# Mutating a nanobody against a Streptomyces cupin domain-containing protein

Target, a cupin domain-containing protein from Streptomyces (possibly a single domain of it): MTAVDLFSSMIRLGPDGDARAEERRMSPDLDGWTVVTLHVDSDADAHPESWECHTDGEEVMCVLTGAVRVHFRGETDPRDPDGELAARLGPGTACVVPRGRWHRITVEEPSDIMAFARIAGTRMERRTGW

Starting nanobody, numbered sequentially rather than by an antibody scheme: QVQLQESGGGLVQAGGSLRLSCTTSGFTFDPLLSSWFRQAPGEEREFVGAINAWDGDTDYADSVKGRFTISRDNAKNTFYLQMNSLKTEDTAVYYCARLVATSSLLRKLVWGQGTQVTVSS

Modelled complex:
Amino acid sequence: MTAVDLFSSMIRLGPDGDARAEERRMSPDLDGWTVVTLHVDSDADAHPESWECHTDGEEVMCVLTGAVRVHFRGETDPRDPDGELAARLGPGTACVVPRGRWHRITVEEPSDIMAFARIAGTRMERRTGW
Amino acid sequence: QVQLQESGGGLVQAGGSLRLSCTTSGFTFDPLLSSWFRQAPGEEREFVGAINAWDGDTDYADSVKGRFTISRDNAKNTFYLQMNSLKTEDTAVYYCARLVATSSLLRKLVWGQGTQVTVSS
Repeated sequence: MTAVDLFSSMIRLGPDGDARAEERRMSPDLDGWTVVTLHVDSDADAHPESWECHTDGEEVMCVLTGAVRVHFRGETDPRDPDGELAARLGPGTACVVPRGRWHRITVEEPSDIMAFARIAGTRMERRTGW
Repeated sequence: QVQLQESGGGLVQAGGSLRLSCTTSGFTFDPLLSSWFRQAPGEEREFVGAINAWDGDTDYADSVKGRFTISRDNAKNTFYLQMNSLKTEDTAVYYCARLVATSSLLRKLVWGQGTQVTVSS
């Protein structure tokens, strides 16, 4: 067993319960669950011009260090660029983003975030004001 | 370093058609969202439309729906804007933009340099 640096690798979780470290990438062929980590210093690192969702499953978003806020795009007014505050996350806390729910984060403090997601179903949409 | 280059702009009569291309070089990850914008003199940059690079789903501004079509050719790292039934109000500099993943998996918006489209009456 070899320790894995999660900021230079990602961990793929197989349907048979296997897990393996792999090279980090963002691709539509990444079926199944992936454990990824991101470091963000400010909103600029968190694609402020777009909303994100995952159509293939829920997303678990954990904060390891720092502080972030999770925002959902408004169902009544999807053109509202601010959306609705869903959660504030600090170290040792997490939230579960529903399947297909458009969301973004804002960065209160430089943060390390760990996410569990089904990457192949990732969608991005323009946020108003982009 | 990711770079985008538009081509295909020019002068066209109202009612005519024009096809713009946006070719990407230097990228290391698949793009996630590919978009067209335009800017007329003295106006703010306006969204025209976008295509999701992974599934091909499209979205358009109301002003161009039914007249403009975005398509992609991922093998050539190129996406297109087909503009039909052009009007003088479509005169603008057209920009392509792509949301791409960086090596740290952060997403970055990259812009092209723009291509002039002029629609004459």

All structures and changes in binding described here were predicted by computation, and none was checked by experiment.

## Trial 1: Leu105Glu + Leu106Asn

With Leu105Glu + Leu106Asn in its CDR3 loop, the nanobody was predicted to bind worse than the starting design. Leu105 had rested against the target's Arg24, Arg25 and Val36, whereas glutamate only grazed Arg24. Asn106 kept the leucine's contact with target Leu38 and added hydrogen bonds to the backbone of His39 and Asp45, but the binder's Ser104 lost its backbone hydrogen bond to target Arg24. The new polar contacts apparently did not cover the losses, and the starting design remained the baseline.

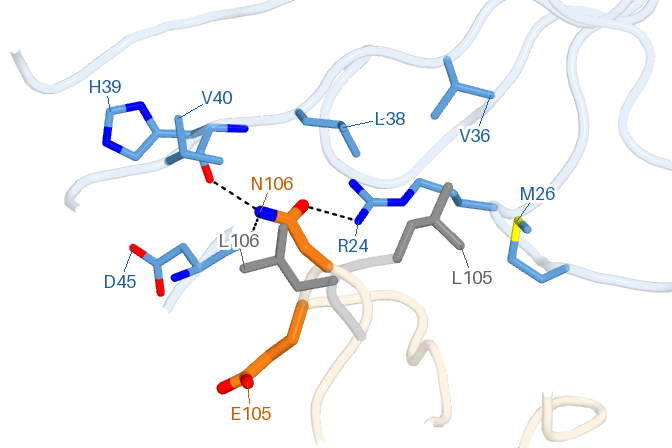
Leu105Glu + Leu106Asn near target Arg24, Val36, Leu38, His39 and Asp45, with old side chains in gray, new ones in orange and target residues in blue. Throughout, dashed lines are the polar contacts of just the one model drawn; the description keeps to bonds found in a majority of the models.

## Trial 2: Leu32Tyr + Asn52Tyr

Leu32Tyr + Asn52Tyr, in CDR1 and CDR2 respectively, gave a design predicted to bind far worse. Leu32 had lain against the target's Met26 and Met124, while Asn52 just reached Arg123 and Met124. Two bulky rings may have crowded this region, but the mutant could not be placed reliably on the target, leaving no new contacts to interpret.

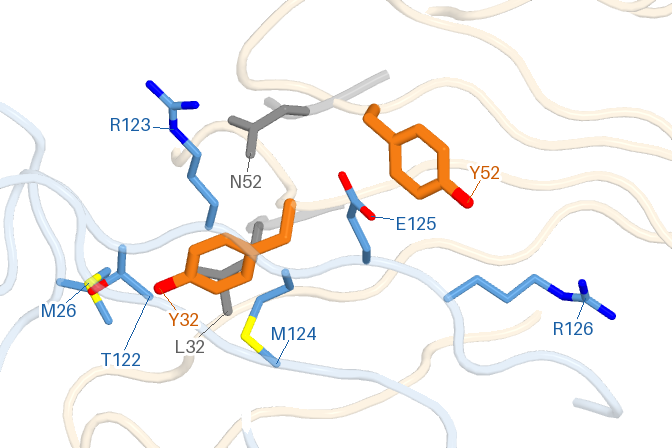
Leu32Tyr + Asn52Tyr beside target Met26, Arg123 and Met124.

## Trial 3: Trp54Phe

The CDR2 mutation Trp54Phe also made predicted binding far worse. Tryptophan had spanned two stretches of the target, one comprising Met26, Ser27 and Pro28, the other Ile119, Ala120 and Thr122. A smaller ring might bridge them less well, although the modelled complex was too uncertain to show this.

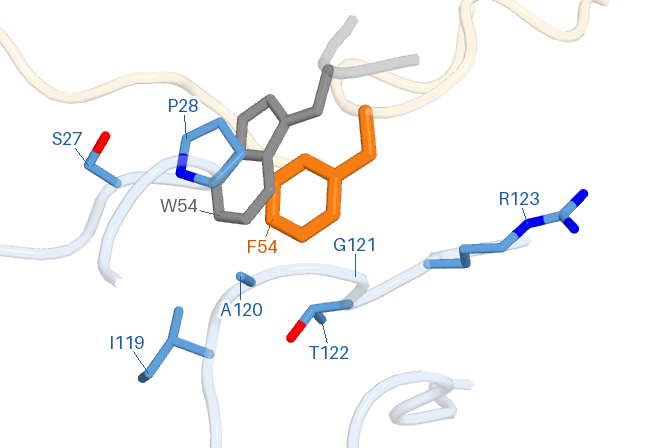
Trp54Phe with target Ser27, Pro28, Ile119, Ala120 and Thr122.

## Trial 4: Leu105Gly + Arg107Leu

The design carrying Leu105Gly + Arg107Leu in CDR3 was predicted to bind better. Glycine gave up most of the packing at position 105, only brushing the target's Arg24 and Leu38. Leu107 lost the arginine's salt bridge to target Glu52, but stayed against His47 and reached Met124.

Leucine suits a greasy neighbor like methionine, and glycine may have let the loop settle more comfortably. Neither mutation was tried alone, so the credit could not be divided. Both entered the baseline.

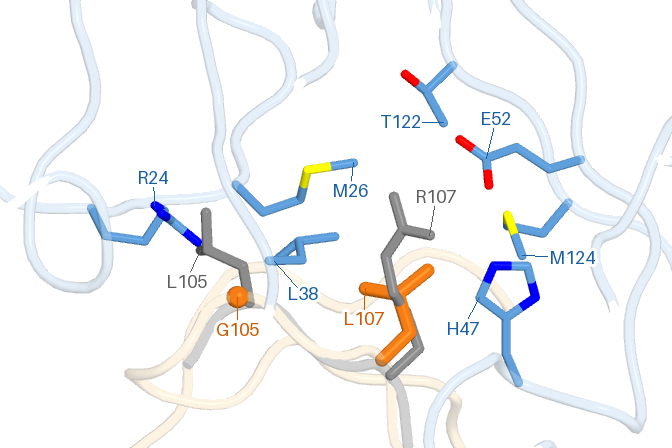
Leu105Gly + Arg107Leu among target Arg24, Leu38, His47, Glu52 and Met124.

## Trial 5: Trp54Phe

Repeated on the new baseline, Trp54Phe again yielded a nanobody predicted to bind far worse. Phenylalanine held on to the target's Pro28, Ala120 and Thr122 but let go of Met26, Ser27 and Ile119. This suggested that the breadth of tryptophan's double ring mattered, beyond its being aromatic.

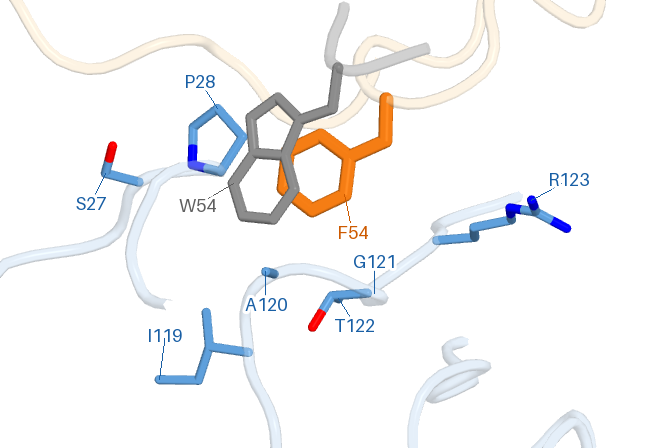
Trp54Phe between target Ser27 and Pro28 and the stretch from Ile119 to Arg123.

## Trial 6: Leu106Gly

Predicted binding was far worse after Leu106Gly. This CDR3 leucine had leaned on the target's Leu38 and Asp45, and glycine made no lasting contact in its place. The backbone hydrogen bond from binder Ser104 to target Arg24 disappeared too, so removing the side chain may have both cost packing and loosened the loop.

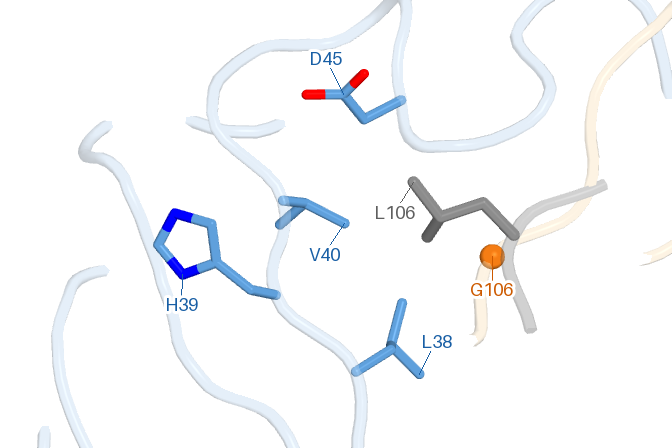
Leu106Gly facing target Leu38, His39, Val40 and Asp45.

## Trial 7: Ala101Met

Ala101Met, also in CDR3, left predicted binding about the same. Alanine had touched only Met26 on the target, and the longer methionine reached Arg24 and Arg25 as well. However, the binder's Ser104 lost its backbone hydrogen bond to target Arg24, plausibly cancelling the gain. The baseline kept alanine.

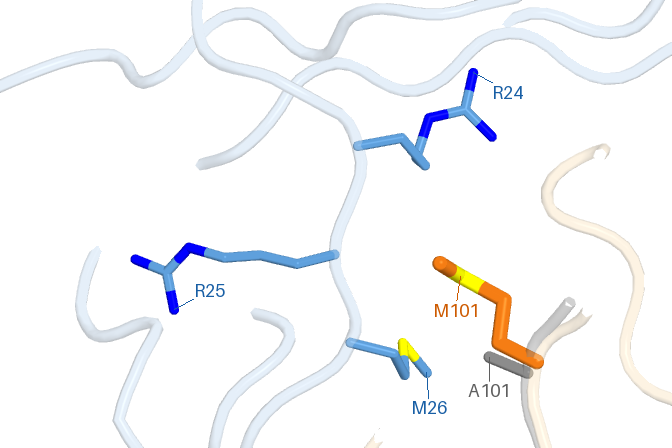
Ala101Met alongside target Arg24, Arg25 and Met26.

## Trial 8: Leu109Phe

The Leu109Phe mutant was predicted to bind worse. At this position late in CDR3, leucine and phenylalanine both sat against the target's Glu49. The contacts did not explain the drop, though a larger nonpolar group has little to offer a charged neighbor.

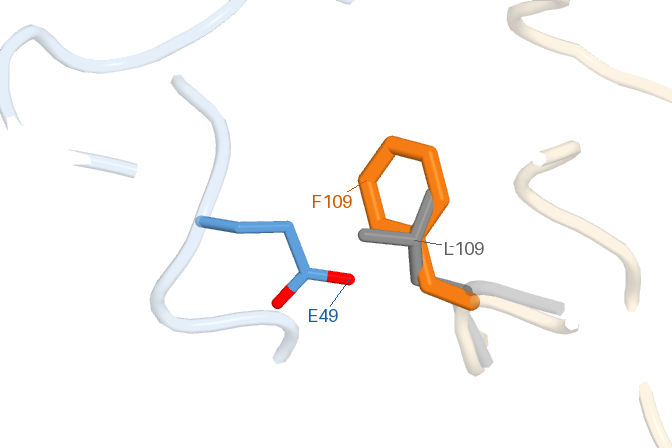
Leu109Phe next to target Glu49.

## Trial 9: Leu109Asp

With Leu109Asp, the nanobody was predicted to bind better. Aspartate remained against the target's Glu49 and formed a salt bridge with its Arg126, which neither leucine nor phenylalanine could do.

That pairing seems to have outweighed several costs. Asp109 brought a negative charge close to that of Glu49, the binder's Asp59 now sat near the similarly charged target Glu125, and binder Leu32 lost touch with target Met26. Leu109Asp joined Leu105Gly + Arg107Leu in the baseline.

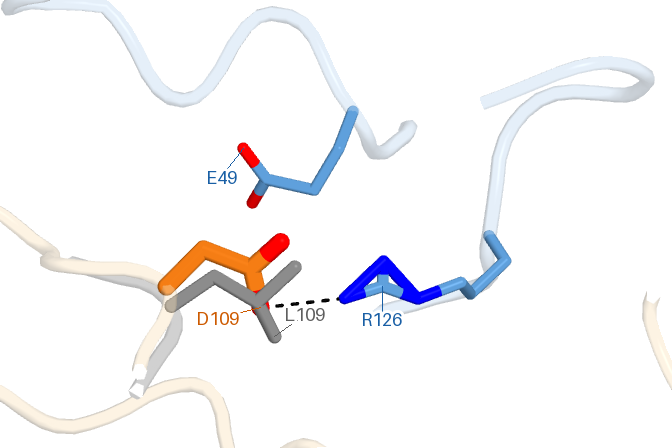
Leu109Asp with target Glu49 and Arg126.

## Trial 10: Ala101Phe

Ala101Phe worsened predicted binding. The ring met only target Met26, just as alanine had, while the binder's Phe29, Asp30 and Trp54 lost their respective contacts with target Arg25, Pro28 and Thr122. A rigid ring may have displaced neighboring loops where the flexible methionine had been accommodated.

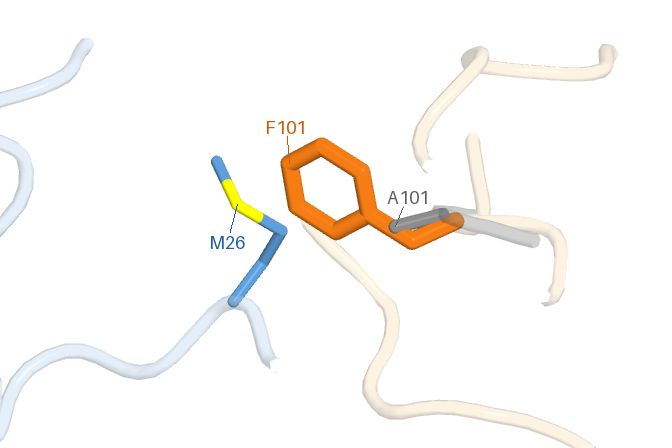
Ala101Phe beside target Met26.

## Trial 11: Trp54Val + Leu106His

Trp54Val + Leu106His produced a design predicted to bind worse. Valine merely skimmed the target around Pro28 and Ala120, where tryptophan had made broad contact. His106 preserved the contacts with target Leu38 and Asp45 and added a hydrogen bond to the backbone of His39.

Elsewhere, the binder's Asp30 shifted from target Pro28 to Met26, which binder Leu32 also regained, while binder Phe29 and Phe47 lost contacts. The missing tryptophan was the likelier cause of the decline, but the pair did not isolate it.

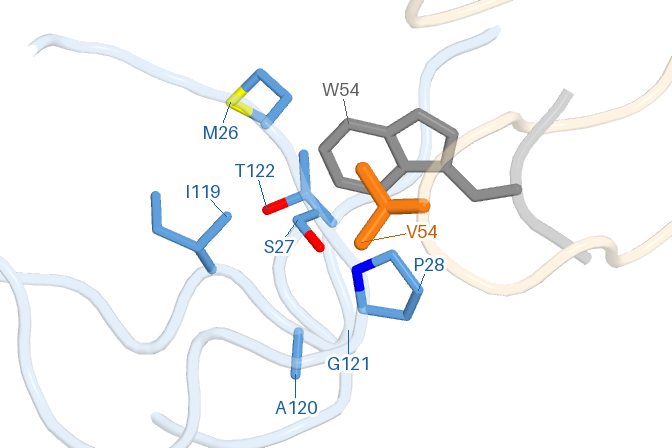
Trp54Val near target Met26, Pro28, Ala120, Gly121 and Thr122.

## Trial 12: Trp54Ile

On its own, Trp54Ile was predicted to make binding far worse. Of tryptophan's partners on the target, isoleucine retained only Pro28. Nearby contacts rearranged: binder Asp57 gained a salt bridge with target Arg123, for example, while binder Asp30, Asp55 and Ala101 lost packing. A hydrophobic side chain was apparently not enough without the broad, flat shape.

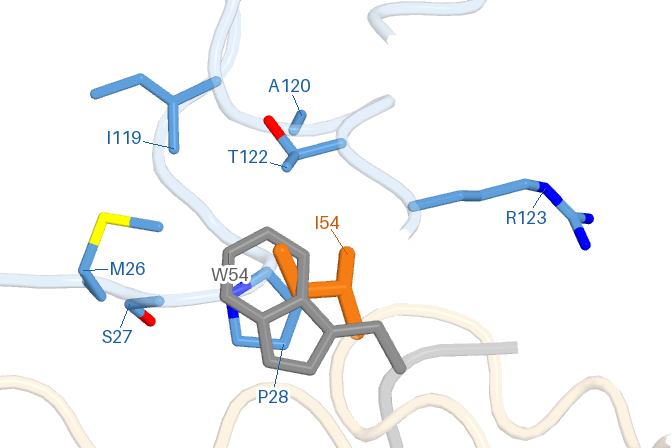
Trp54Ile amid target Met26, Ser27, Pro28, Ile119 and Ala120.

## Trial 13: Ser35Glu + Trp54Tyr

The Ser35Glu + Trp54Tyr variant was predicted to bind far worse. In CDR1, glutamate replaced serine's hydrogen bond to target Arg126 with a salt bridge, while Tyr54 kept only target Ala120 from tryptophan's patch. The binder's Phe47, Asp55 and Asp109 also lost packing against target Arg126, Arg123 and Glu49, respectively. Whatever the salt bridge offered, it did not appear to offset these losses.

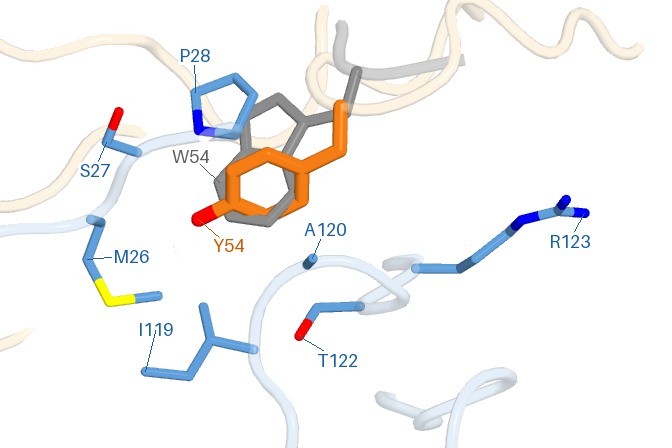
Trp54Tyr with target Met26, Pro28, Ala120 and Arg123.

## Trial 14: Ala101Phe + Gly105Gln

Combining Ala101Phe + Gly105Gln in CDR3 led to worse predicted binding. Phe101 again touched target Met26, and glutamine, in place of the scarcely engaged glycine, hydrogen-bonded to the backbone of target Phe7. The binder's Asn52 and Leu99 gained contacts, while its Phe29 and Phe47 lost theirs. Ala101Phe had fared worse alone too, and glutamine did not rescue it.

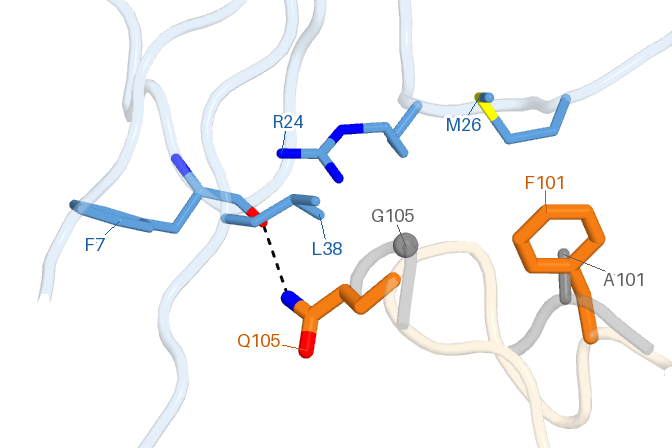
Ala101Phe + Gly105Gln among target Phe7, Arg24, Met26 and Leu38.

## Trial 15: Trp54Phe + Leu106Gly

With Trp54Phe + Leu106Gly, the design was predicted to bind far worse, as it had been with each separately on an earlier baseline. This time phenylalanine reached the same target residues as tryptophan. Gly106, however, lost target Leu38 and hardly met Asp45, and the binder's Asp30 and Phe47 came away from target Pro28 and Arg126. The lost leucine probably contributed, and a smaller ring can touch the same residues while covering less surface.

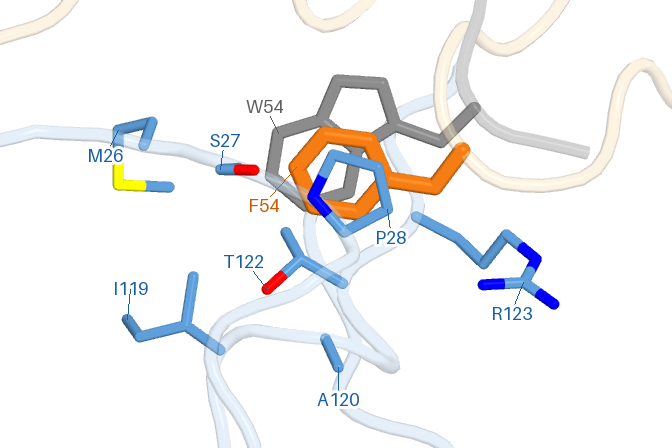
Trp54Phe facing target Met26, Ser27, Pro28, Ile119, Ala120 and Thr122.

## Trial 16: Leu32Val + Leu99Arg

Far worse binding was predicted for Leu32Val + Leu99Arg. Both leucines, one in CDR1 and one in CDR3, had pressed against the target's Met124. No dependable model of the mutant complex emerged, so it is only an inference that shortening one and charging the other spoiled this hydrophobic cluster.

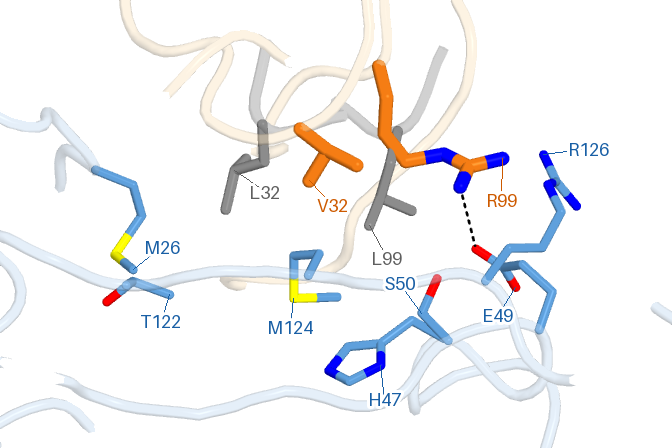
Leu32Val + Leu99Arg around target Met26, Glu49, Met124 and Arg126.

## Trial 17: Trp54Phe + Gly105Met

The Trp54Phe + Gly105Met design was predicted to bind about as well as the baseline. Phenylalanine retained all of tryptophan's partners, and methionine spread across the target's Arg24, Arg25, Met26, Val36 and Leu38, a surface glycine had left largely unused. Other contacts shifted, including a new salt bridge from binder Asp57 to target Arg123.

Since Trp54Phe had been so costly elsewhere, methionine's added packing plausibly compensated for it. Gly105Met was not tried alone, however, and the baseline stayed unchanged.

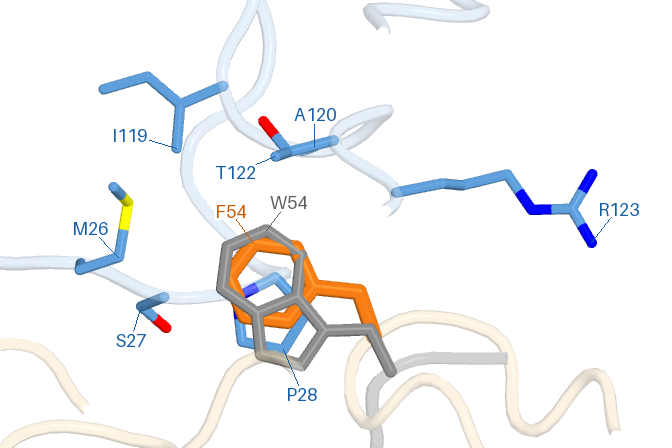
Trp54Phe beside target Met26, Pro28, Ile119, Thr122 and Arg123.

## The final design: Leu105Gly + Arg107Leu + Leu109Asp

The best design carried Leu105Gly + Arg107Leu + Leu109Asp, all in CDR3. It was predicted to bind far better than the starting nanobody, and its interface was modelled with confidence.

Final sequence: QVQLQESGGGLVQAGGSLRLSCTTSGFTFDPLLSSWFRQAPGEEREFVGAINAWDGDTDYADSVKGRFTISRDNAKNTFYLQMNSLKTEDTAVYYCARLVATSSGLLKDVWGQGTQVTVSS

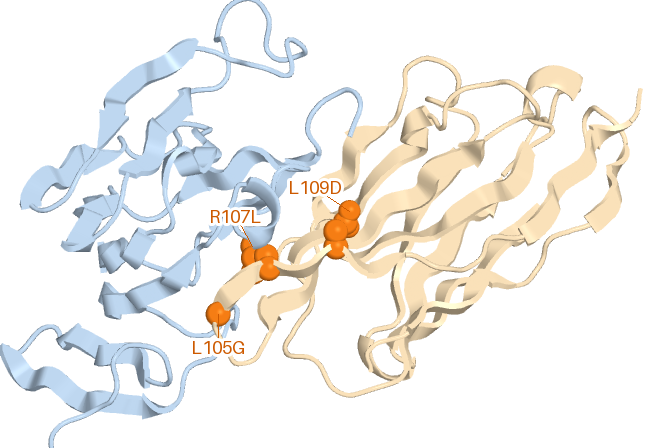
The whole final complex, with the target in pale blue, the binder in pale orange and the side chains that differ from the start as orange spheres.

## What this target wants from a binder

The predictions favored tryptophan at binder position 54, bridging the target segments around Pro28 and Ala120, and leucine at 106, against target Leu38 and Asp45. They also favored nonpolar side chains around target Met124, supplied by binder leucines 32, 33, 99 and 107, although Leu33 was never varied and the others changed only in paired mutations.

At binder position 109, aspartate was preferred over leucine or phenylalanine, probably because it paired with target Arg126, which the binder's Ser35, Phe37 and Phe47 also contacted. Position 101 accepted alanine or flexible methionine. Position 105 was less settled: glycine did well alongside Leu107, and methionine showed promise.

The predictions argued against shrinking the binder's Trp54, stripping Leu106 to glycine, or placing phenylalanine at 101 or 109, and against the pairs that put tyrosines at 32 and 52 or valine and arginine at 32 and 99. New hydrogen bonds and salt bridges did not improve predicted binding in any design that also gave up Trp54 or Leu106.